The binder, a nanobody, covers a mixed surface on ribosomal protein uL6 from an Omnitrophica bacterium: an exposed strand, nonpolar side chains displayed on helices, and loops bearing charged residues. We follow a series of mutants, each built on the best design so far, called the parent. All structures and outcomes here come from structure prediction, and none has been measured.

Target sequence: MSRIAKTPVVLPKDVKVNFDKVKINVEGPKGKLSMVLPADIALEHKGDQLFVNRLCDTKQARSNHGTTKRLIVNMCAGVSTGHRRDLEIQGVGFRAAVQGNKLVMNLGFSHPVEYEVPKEVKVVSAKPTEISIEGMDKALVGLVAAKIRGFKPPEPYKGKGIRYAGEVVKRKQGKQVTK

Starting nanobody: EVQLLESGGGLVQPGGSLRLSCAASGFLSDGDYLSWVRQAPGKGPEWVSGILLVSVITYYADSVQGRFTISRDNSKNTLYLQMNSLRAEDTAVYYCARSSLGSKSGYRDGGYFDSRGQGTLVTVSS

Here is the predicted structure of the unmutated complex.
Amino acid sequence: MSRIAKTPVVLPKDVKVNFDKVKINVEGPKGKLSMVLPADIALEHKGDQLFVNRLCDTKQARSNHGTTKRLIVNMCAGVSTGHRRDLEIQGVGFRAAVQGNKLVMNLGFSHPVEYEVPKEVKVVSAKPTEISIEGMDKALVGLVAAKIRGFKPPEPYKGKGIRYAGEVVKRKQGKQVTK
Amino acid sequence: EVQLLESGGGLVQPGGSLRLSCAASGFLSDGDYLSWVRQAPGKGPEWVSGILLVSVITYYADSVQGRFTISRDNSKNTLYLQMNSLRAEDTAVYYCARSSLGSKSGYRDGGYFDSRGQGTLVTVSS
Repeated sequence: MSRIAKTPVVLPKDVKVNFDKVKINVEGPKGKLSMVLPADIALEHKGDQLFVNRLCDTKQARSNHGTTKRLIVNMCAGVSTGHRRDLEIQGVGFRAAVQGNKLVMNLGFSHPVEYEVPKEVKVVSAKPTEISIEGMDKALVGLVAAKIRGFKPPEPYKGKGIRYAGEVVKRKQGKQVTK
Repeated sequence: EVQLLESGGGLVQPGGSLRLSCAASGFLSDGDYLSWVRQAPGKGPEWVSGILLVSVITYYADSVQGRFTISRDNSKNTLYLQMNSLRAEDTAVYYCARSSLGSKSGYRDGGYFDSRGQGTLVTVSS
């Protein structure tokens, strides 16, 4: 028994979808993404709207319904305009440079940190203290950003390290005032 | 420690279908990338398809796009590759491979992986 989704996915004008009972393909100006559909989810395409319906009323089907709908929205945005996370580097002498798909960072270690970014994302460094991660896969962009931040998370006294743009860094007081 | 075991290979005629399985033992995290890599006789490894666990987005090499489907079962410990419309050039040993974003990159090129099974042979021949 099919149930109509209450809030459909509104497809951007530059996005095409193709699906069957097994998978959905989403295509836009930035490329293509694919996802396998849960067995308890069915899709219905009407004009510029894509309805995500669950086929039964189990707890798993309700969870799959919400997750699948969110993933499709993110896929459509990803192939249309893309996803982006921005990072900032704090610290004297700390810097980043991009060499092709490799991010090379000087973070105060004995050697530069080299990280070859997955080919599904693009890394850009407009300034030596700024890193931007862009891609169609929102979760991958987020994981790459978290990985890069993890090479040198902000330390608690001077806040030196890599942070998300706009991240509030919790600092310990006292000692940082004298430096 | 993740251990991977491939199965489902065999001899099939051109145009036929096979479904490969990869049983994973041990812990898989959301940051793990699971993939199928193949190696034809006398050639280097070739990335075929992959899935990032956190997003469940699937990726395919151009050479298999539209013919192959990567998927996981609901338990999240078995990876599948459904291969349809098989061609002679699909003949290879197929490996299931795992990498994390915290190790080395290159998972689309058949490069470094944190874990790889012993492979299952697929032969496409009349």

At the start, much of the contact comes from the binder's second variable loop, CDR2. Its T58 pairs backbone to backbone with target S34, while S55 and Y59 hydrogen-bond to target D137. Binder L52 and V54 lie on a helical patch formed by target A139, L140 and L143, and binder V56 and I57 cover target M35, L33 and M75. In CDR3, binder L101, Y107, R108 and D109 meet the target loop from P118 to E120.

## Mutant 1: K104R/Y112D

Both substitutions fall in CDR3, where neither K104 nor Y112 keeps a steady hold on the target. The pair is predicted to strengthen binding, and this mutant becomes the parent. R104 and D112 make no lasting contact either, and binder framework residue S71 loses its contact with target V36, so the contacts do not explain the gain.

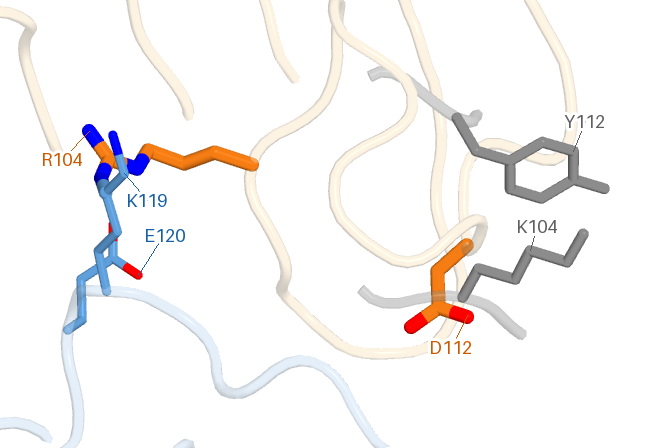
K104R/Y112D near target K119 and E120, with the old binder laid onto the new pose; old side chains are gray, new ones orange and target residues blue. The close-ups each come from a single predicted structure, whose polar contacts are dashed; the text follows the consensus of the predictions, so the two can differ.

## Mutant 2: Y59M/D109T/G110A

In CDR2, Y59 rests against target E120 and D137 and hydrogen-bonds to the latter. D109 and G110 of CDR3 have no stable partner in this parent. The modelled interface deteriorates. None of the new residues engages the target. Methionine has neither the ring nor the hydroxyl of tyrosine, making Y59M the likeliest cause, though it is not tested alone.

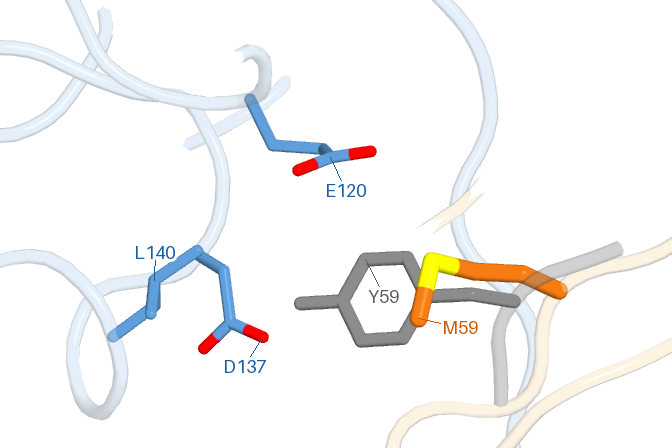
Y59M with target E120, D137 and L140.

## Mutant 3: S55Y/I57L/G110N

Binder S55 hydrogen-bonds to target D137, its CDR2 neighbor I57 nestles against target L33, M75 and D137, and binder G110 has no regular contact. The calculation strongly disfavors this mutant. It yields no reliable bound arrangement, so there are no new contacts to interpret. Tyrosine may be too large for the serine's place, and leucine branches differently from isoleucine, but the effects cannot be separated.

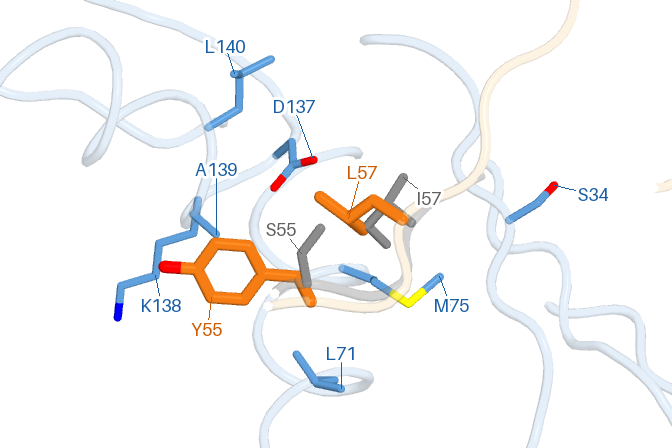
S55Y/I57L laid onto the parent's pose, near target L71, M75 and D137.

## Mutant 4: L52S/T58S/D109S

In CDR2, L52 lies on target L140 and L143, and T58 bonds to the backbone of target S34. Binder D109 is unengaged. Together, the three serines are predicted to be neutral, and the parent is kept.

S58 preserves the bonds to target S34, as a residue that retains a hydroxyl can. S52 only grazes target D137, and S109 target K119. Elsewhere, binder Y59 reaches target L33, and the backbone of binder F68 bonds to target K23. These gains may offset the lost leucine packing, or that packing may be worth little.

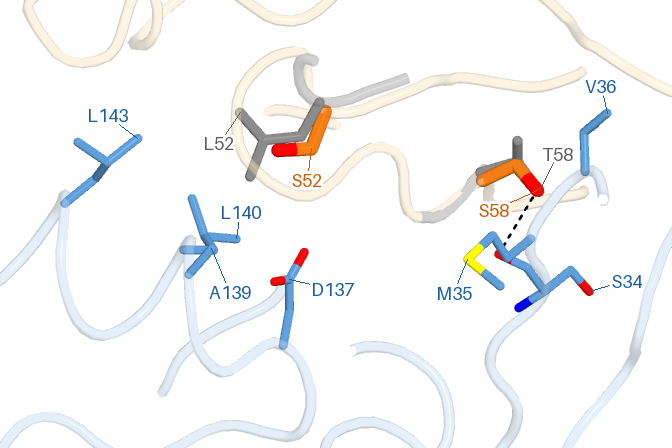
T58S and L52S with target S34, D137, L140 and L143.

## Mutant 5: V54I

V54 in CDR2 makes only glancing contact with target A139 and L143 in this parent. Adding a carbon is expected neither to help nor to hurt, and the substitution is not retained. I54 settles onto target L143, and binder S71 regains target V36. The patch apparently has room for isoleucine, but closer packing need not bring a better prediction.

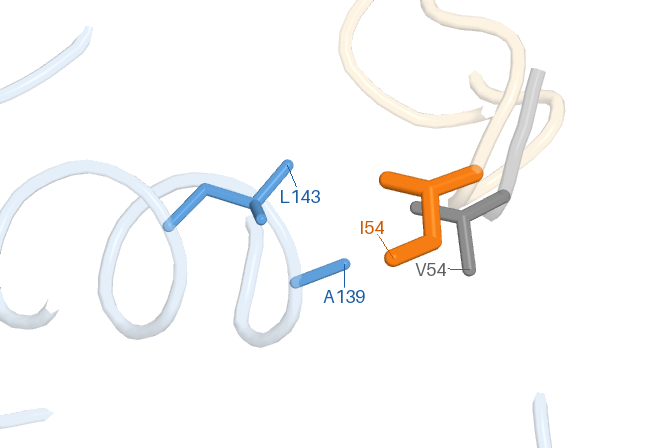
V54I beside target A139 and L143.

## Mutant 6: S55D/R104K

This mutant replaces binder S55, a hydrogen-bond partner of target D137, and returns the unengaged R104 of CDR3 to lysine. It is predicted to weaken binding. The nanobody adopts a different pose, with D55 against target K127 and K104 against target H111. Repulsion between the new aspartate and target D137 is a plausible cause, although undoing part of mutant 1 could also contribute.

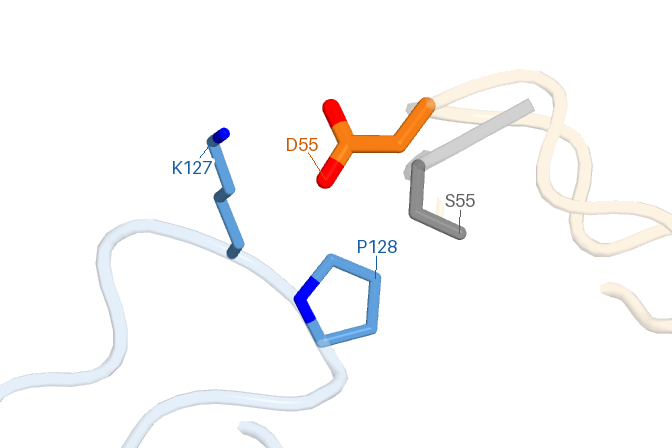
S55D near target K127 and P128, with the old binder laid onto the new pose.

## Mutant 7: T58Y/Y59K/R104Q

Binder T58 pairs with target S34, binder Y59 contacts target E120 and D137, and binder R104 has no consistent partner. The combination is predicted to be highly deleterious. The model cannot place the nanobody with confidence. Altering adjacent CDR2 residues probably disturbs both the strand pairing and the bond to target D137. Offering a lysine near acidic residues is evidently not enough to compensate.

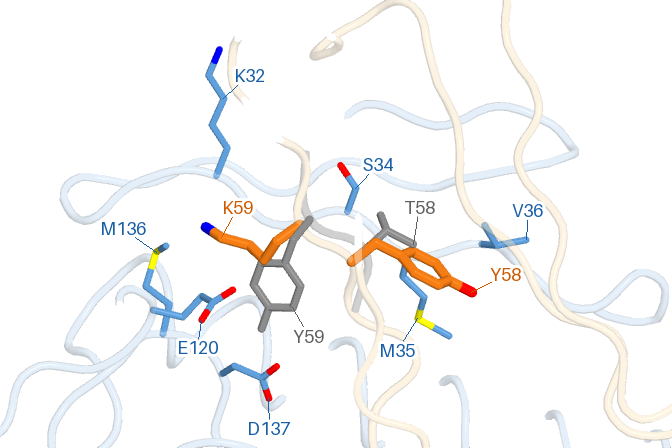
T58Y/Y59K with target S34, M35, E120 and D137.

## Mutant 8: L101I

L101 in CDR3 just brushes target L140 and K147 in this parent. Its isomer leaves predicted binding about the same, so leucine stays. I101 leans on target L143, which suggests an even trade of nonpolar contacts between side chains of equal size.

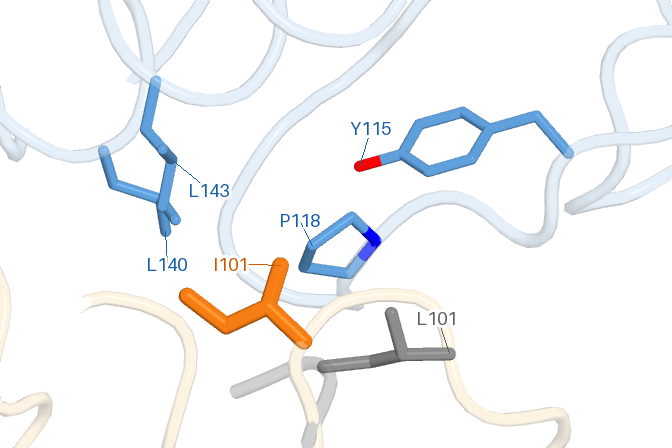
L101I near target P118, L140 and L143, with the old binder laid onto the new pose.

## Mutant 9: V56H

V56 in CDR2 sits against target M35. Histidine here is disfavored by the calculation. H56 contacts target L71 instead. Because this substitution comes alone, the loss can be assigned to it. Both target residues are nonpolar, and a compact valine probably suits them better than a larger, polar ring that finds no hydrogen bond to the target.

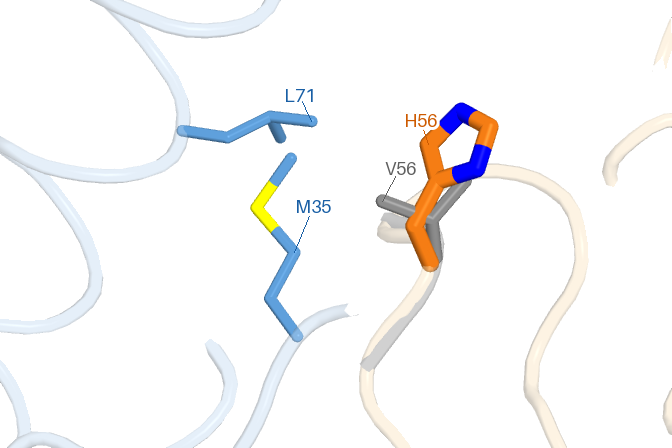
V56H with target M35 and L71.

## Mutant 10: L52P

Proline replaces L52, the CDR2 residue lying across target L140 and L143. The modelled interface improves greatly, and this mutant becomes the parent.

P52 itself only skims target D137 and L140. The gains appear elsewhere: Y33 in the binder's CDR1 hydrogen-bonds to target E120, and binder V56 reaches target L71. Serine at this position brought no benefit in mutant 4, albeit with other substitutions, so shrinking the side chain seems an incomplete explanation. Proline restricts backbone rotation and may hold CDR2 in a shape that seats other residues better.

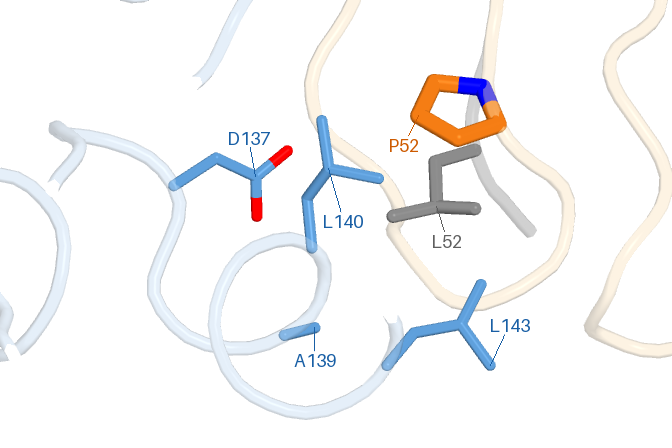
L52P with target D137, A139, L140 and L143.

## Mutant 11: R108H

R108 in CDR3 lies along target K119 and E120 and forms a salt bridge with the glutamate. The calculation is indifferent to the change, and arginine is kept. H108 still touches target K119 and hydrogen-bonds to target E120, suggesting that a polar partner can serve here about as well as a full positive charge.

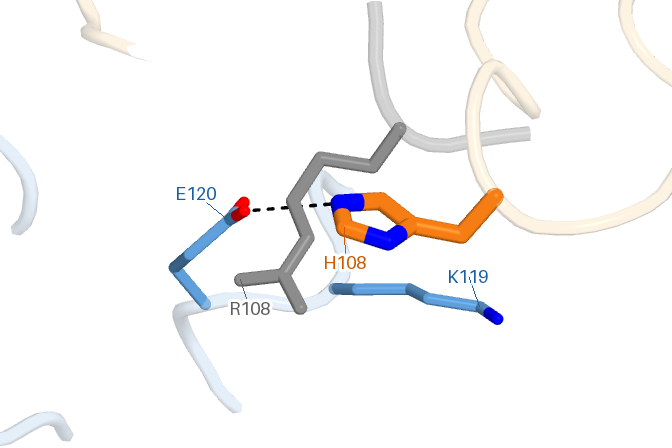
R108H beside target K119 and E120.

## Mutant 12: V54I/S100T/S103T

Binder V54 now rests on target A139, L140 and L143, whereas S100 and S103 in CDR3 have no persistent contacts. The mutant is predicted to strengthen binding substantially, and all three substitutions pass into the new parent.

I54 covers the same patch, T100 remains unengaged, and T103 lightly touches target E116. Binder S105 gains a hydrogen bond to target E116, binder Y107 meets target K119, and the backbone of binder F68 bonds to target K23. Binder L101 loses target L140, and a salt bridge from binder D109 to target K119, present in only some parents, disappears. V54I was neutral on an earlier parent, so the threonines may help by reshaping CDR3, or isoleucine may fit better alongside P52. No single substitution can take the credit.

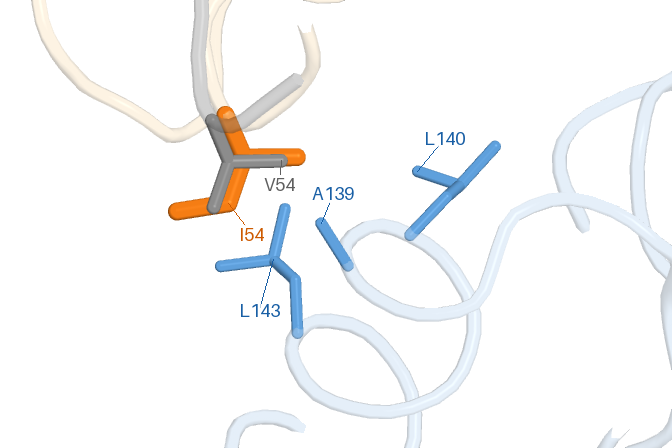
V54I with target A139, L140 and L143.

## Mutant 13: P52Y/L53V/I54V

Within CDR2, P52 touches target L140, L53 has no steady partner, and I54 covers the target's helical patch. Changing all three is expected to hurt. Y52 contacts target L140 and bonds to target E120, but binder Y33 loses its hold on that glutamate, and binder S105 its bond to target E116. V53 stays unengaged, and V54 falls short of target L140. The new tyrosine may simply displace Y33 while giving up proline's rigidity, though the valines could share the blame.

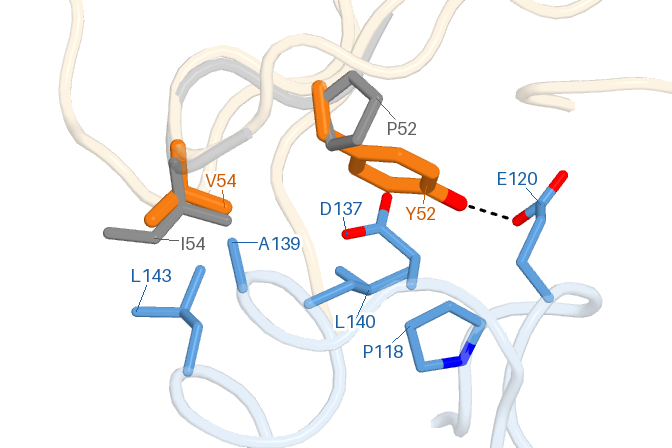
I54V and P52Y with target E120, A139, L140 and L143.

## Mutant 14: S105E/Y107A

In CDR3, S105 hydrogen-bonds to target E116. Y107 lies over target K119 and E120, bonding to the backbone of the first and also to the second. The modelled interface deteriorates sharply. Neither replacement maintains contact with the target. Alanine removes the ring and hydroxyl, while glutamate brings a like charge toward target E116, and either could be costly.

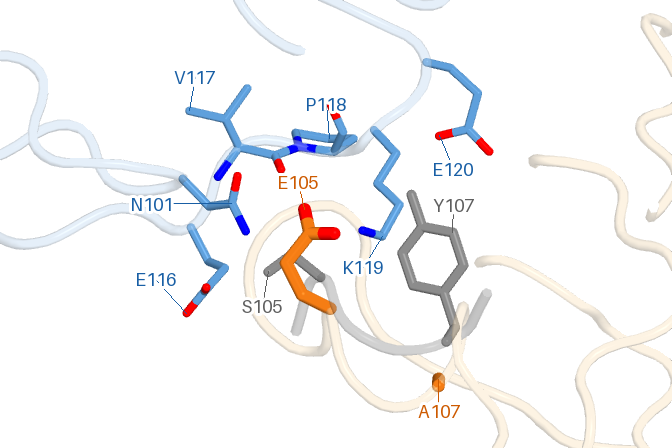
S105E/Y107A with target E116, P118, K119 and E120.

## Mutant 15: I54P/G102L/R108Y

Binder I54 spans target A139, L140 and L143. In CDR3, G102 pairs backbone to backbone with target E116, and R108 forms its salt bridge with target E120. This set is strongly disfavored by the calculation.

P54 keeps only target L143, and L102 abandons the backbone pairing for target L143 and K147. Y108 contacts the target loop from P118 to E120, with hydrogen bonds, and the backbone of binder L101 bonds to target Y115. However, binder Y33, S105 and Y107 all lose interactions. The new contacts apparently cannot repay a disturbed CDR3 and thinner coverage of the helix.

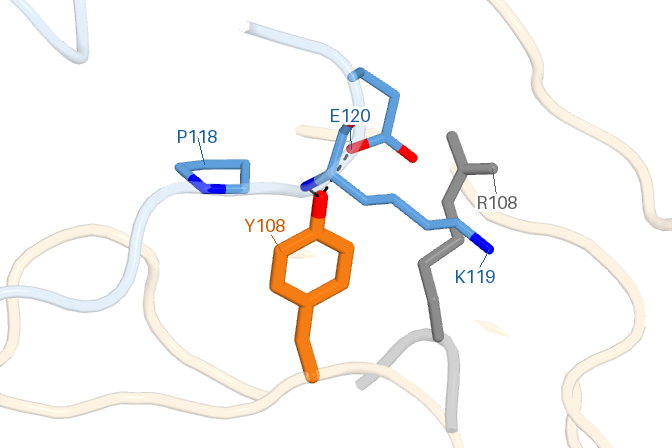
R108Y near target P118, K119 and E120, with the old binder laid onto the new pose.

## Mutant 16: T58S/L101Y

T58 in CDR2 bonds to the backbone of target S34, and L101 in CDR3 rests on target P118. Predicted binding weakens greatly. S58 keeps the strand bonds. Y101 retains target P118 and adds target L140 and a hydrogen bond to target E120, while binder P52 loses target L140.

The contacts alone hardly explain so large a drop. Since T58S was tolerated within mutant 4, as was isoleucine at position 101 in mutant 8, suspicion falls on the bulk of the tyrosine, which may crowd the space next to CDR2.

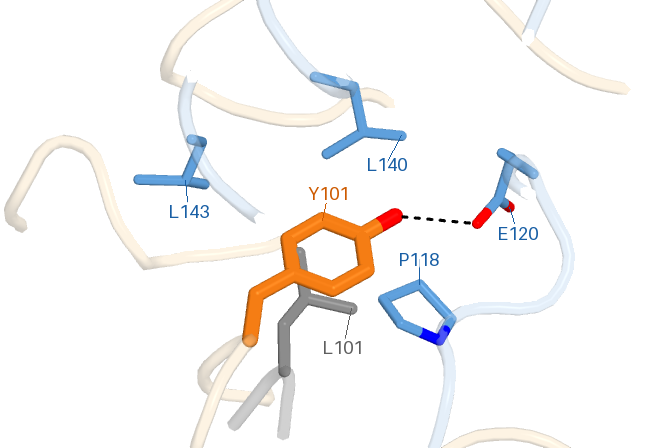
L101Y with target P118, E120, L140 and L143.

## Mutant 17: S55R/G102R

Arginines replace two small binder residues: S55, bonded to target D137, and G102, paired with the backbone of target E116. The result is predicted to be severely deleterious. No trustworthy pose emerges. Although both target partners are acidic, there is probably too little room for arginine at one or both sites.

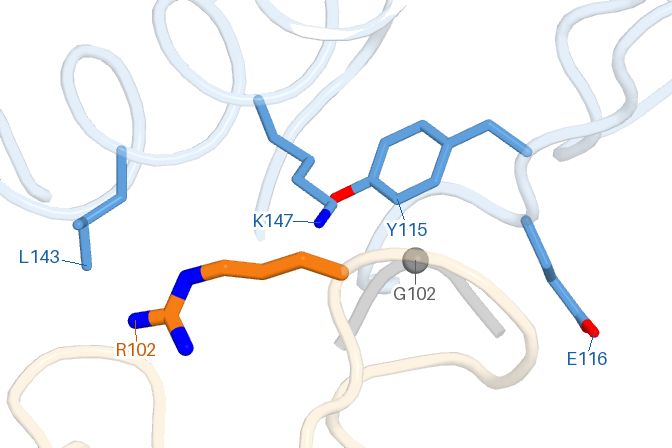
G102R with target Y115, E116, L143 and K147.

## Mutant 18: G102V

Here binder G102, the backbone partner of target E116, is changed alone. Valine is expected to hurt badly. V102 touches target Y115, but the backbone bond is gone. Binder Y107 also loses its grip on target K119, and binder F68 its bond to target K23. Glycine probably permits a close approach or backbone shape that larger residues cannot, which also fits the mutants carrying leucine or arginine here.

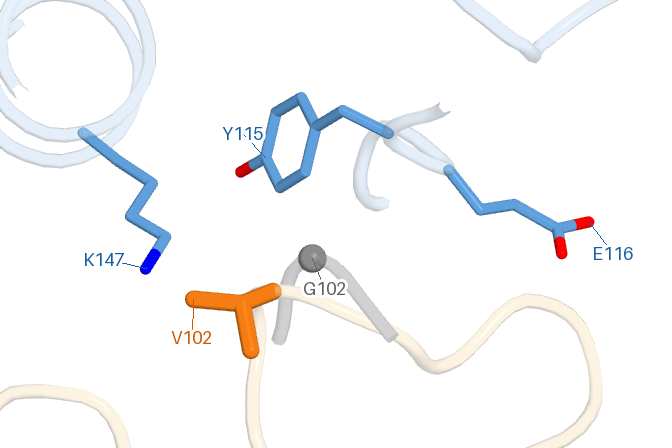
G102V with target Y115, E116 and K147.

## What the target wants from a binder

The best design is mutant 12, which carries L52P/V54I/S100T/S103T/K104R/Y112D relative to the start. It is strongly favored over the starting nanobody by the calculation, and its interface is predicted with confidence.

Final sequence: EVQLLESGGGLVQPGGSLRLSCAASGFLSDGDYLSWVRQAPGKGPEWVSGIPLISVITYYADSVQGRFTISRDNSKNTLYLQMNSLRAEDTAVYYCARSTLGTRSGYRDGGDFDSRGQGTLVTVSS

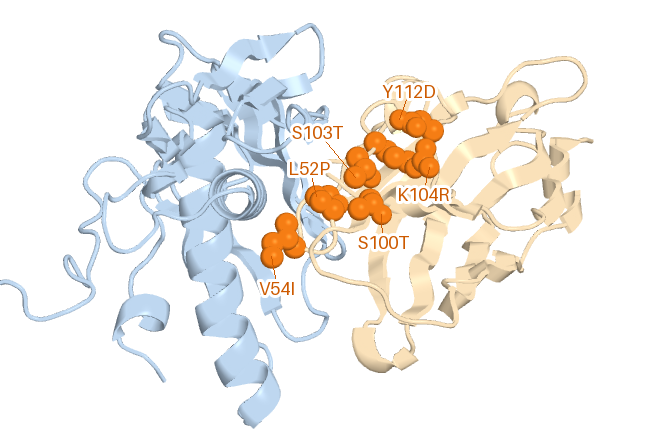
The final complex, with the target pale blue, the binder pale orange and side chains that differ from the start as orange spheres.

In CDR2, the predictions favor proline at 52 and aliphatic side chains on the target's nonpolar patches: I54 on target A139, L140 and L143, V56 on target M35 and L71, and I57 on target L33 and M75. They also favor keeping the hydroxyl-bearing S55 and Y59 beside target D137, and a small residue such as threonine at 58 for pairing with target S34.

In CDR3, they favor a leucine-sized side chain at 101, glycine at 102 for the backbone bond to target E116, and a small, uncharged hydrogen-bonding residue at 105. Target E120 is served by binder Y107 and R108, together with Y33 from CDR1, and histidine is tolerated at 108. Binder T100, T103, R104 and D112 belong to favored combinations, but have little or no direct contact and unresolved individual roles.

The predictions argue against larger residues at binder position 102 and histidine at 56. With less certainty, because the substitutions came in groups, they also argue against bulk or charge at 55, tyrosine at 52 or 101, proline at 54, an acid at 105, and removal of the tyrosines at 59 and 107. On this surface, extra contacts at a substituted residue are a poor guide, so check what the rest of the binder gains or loses.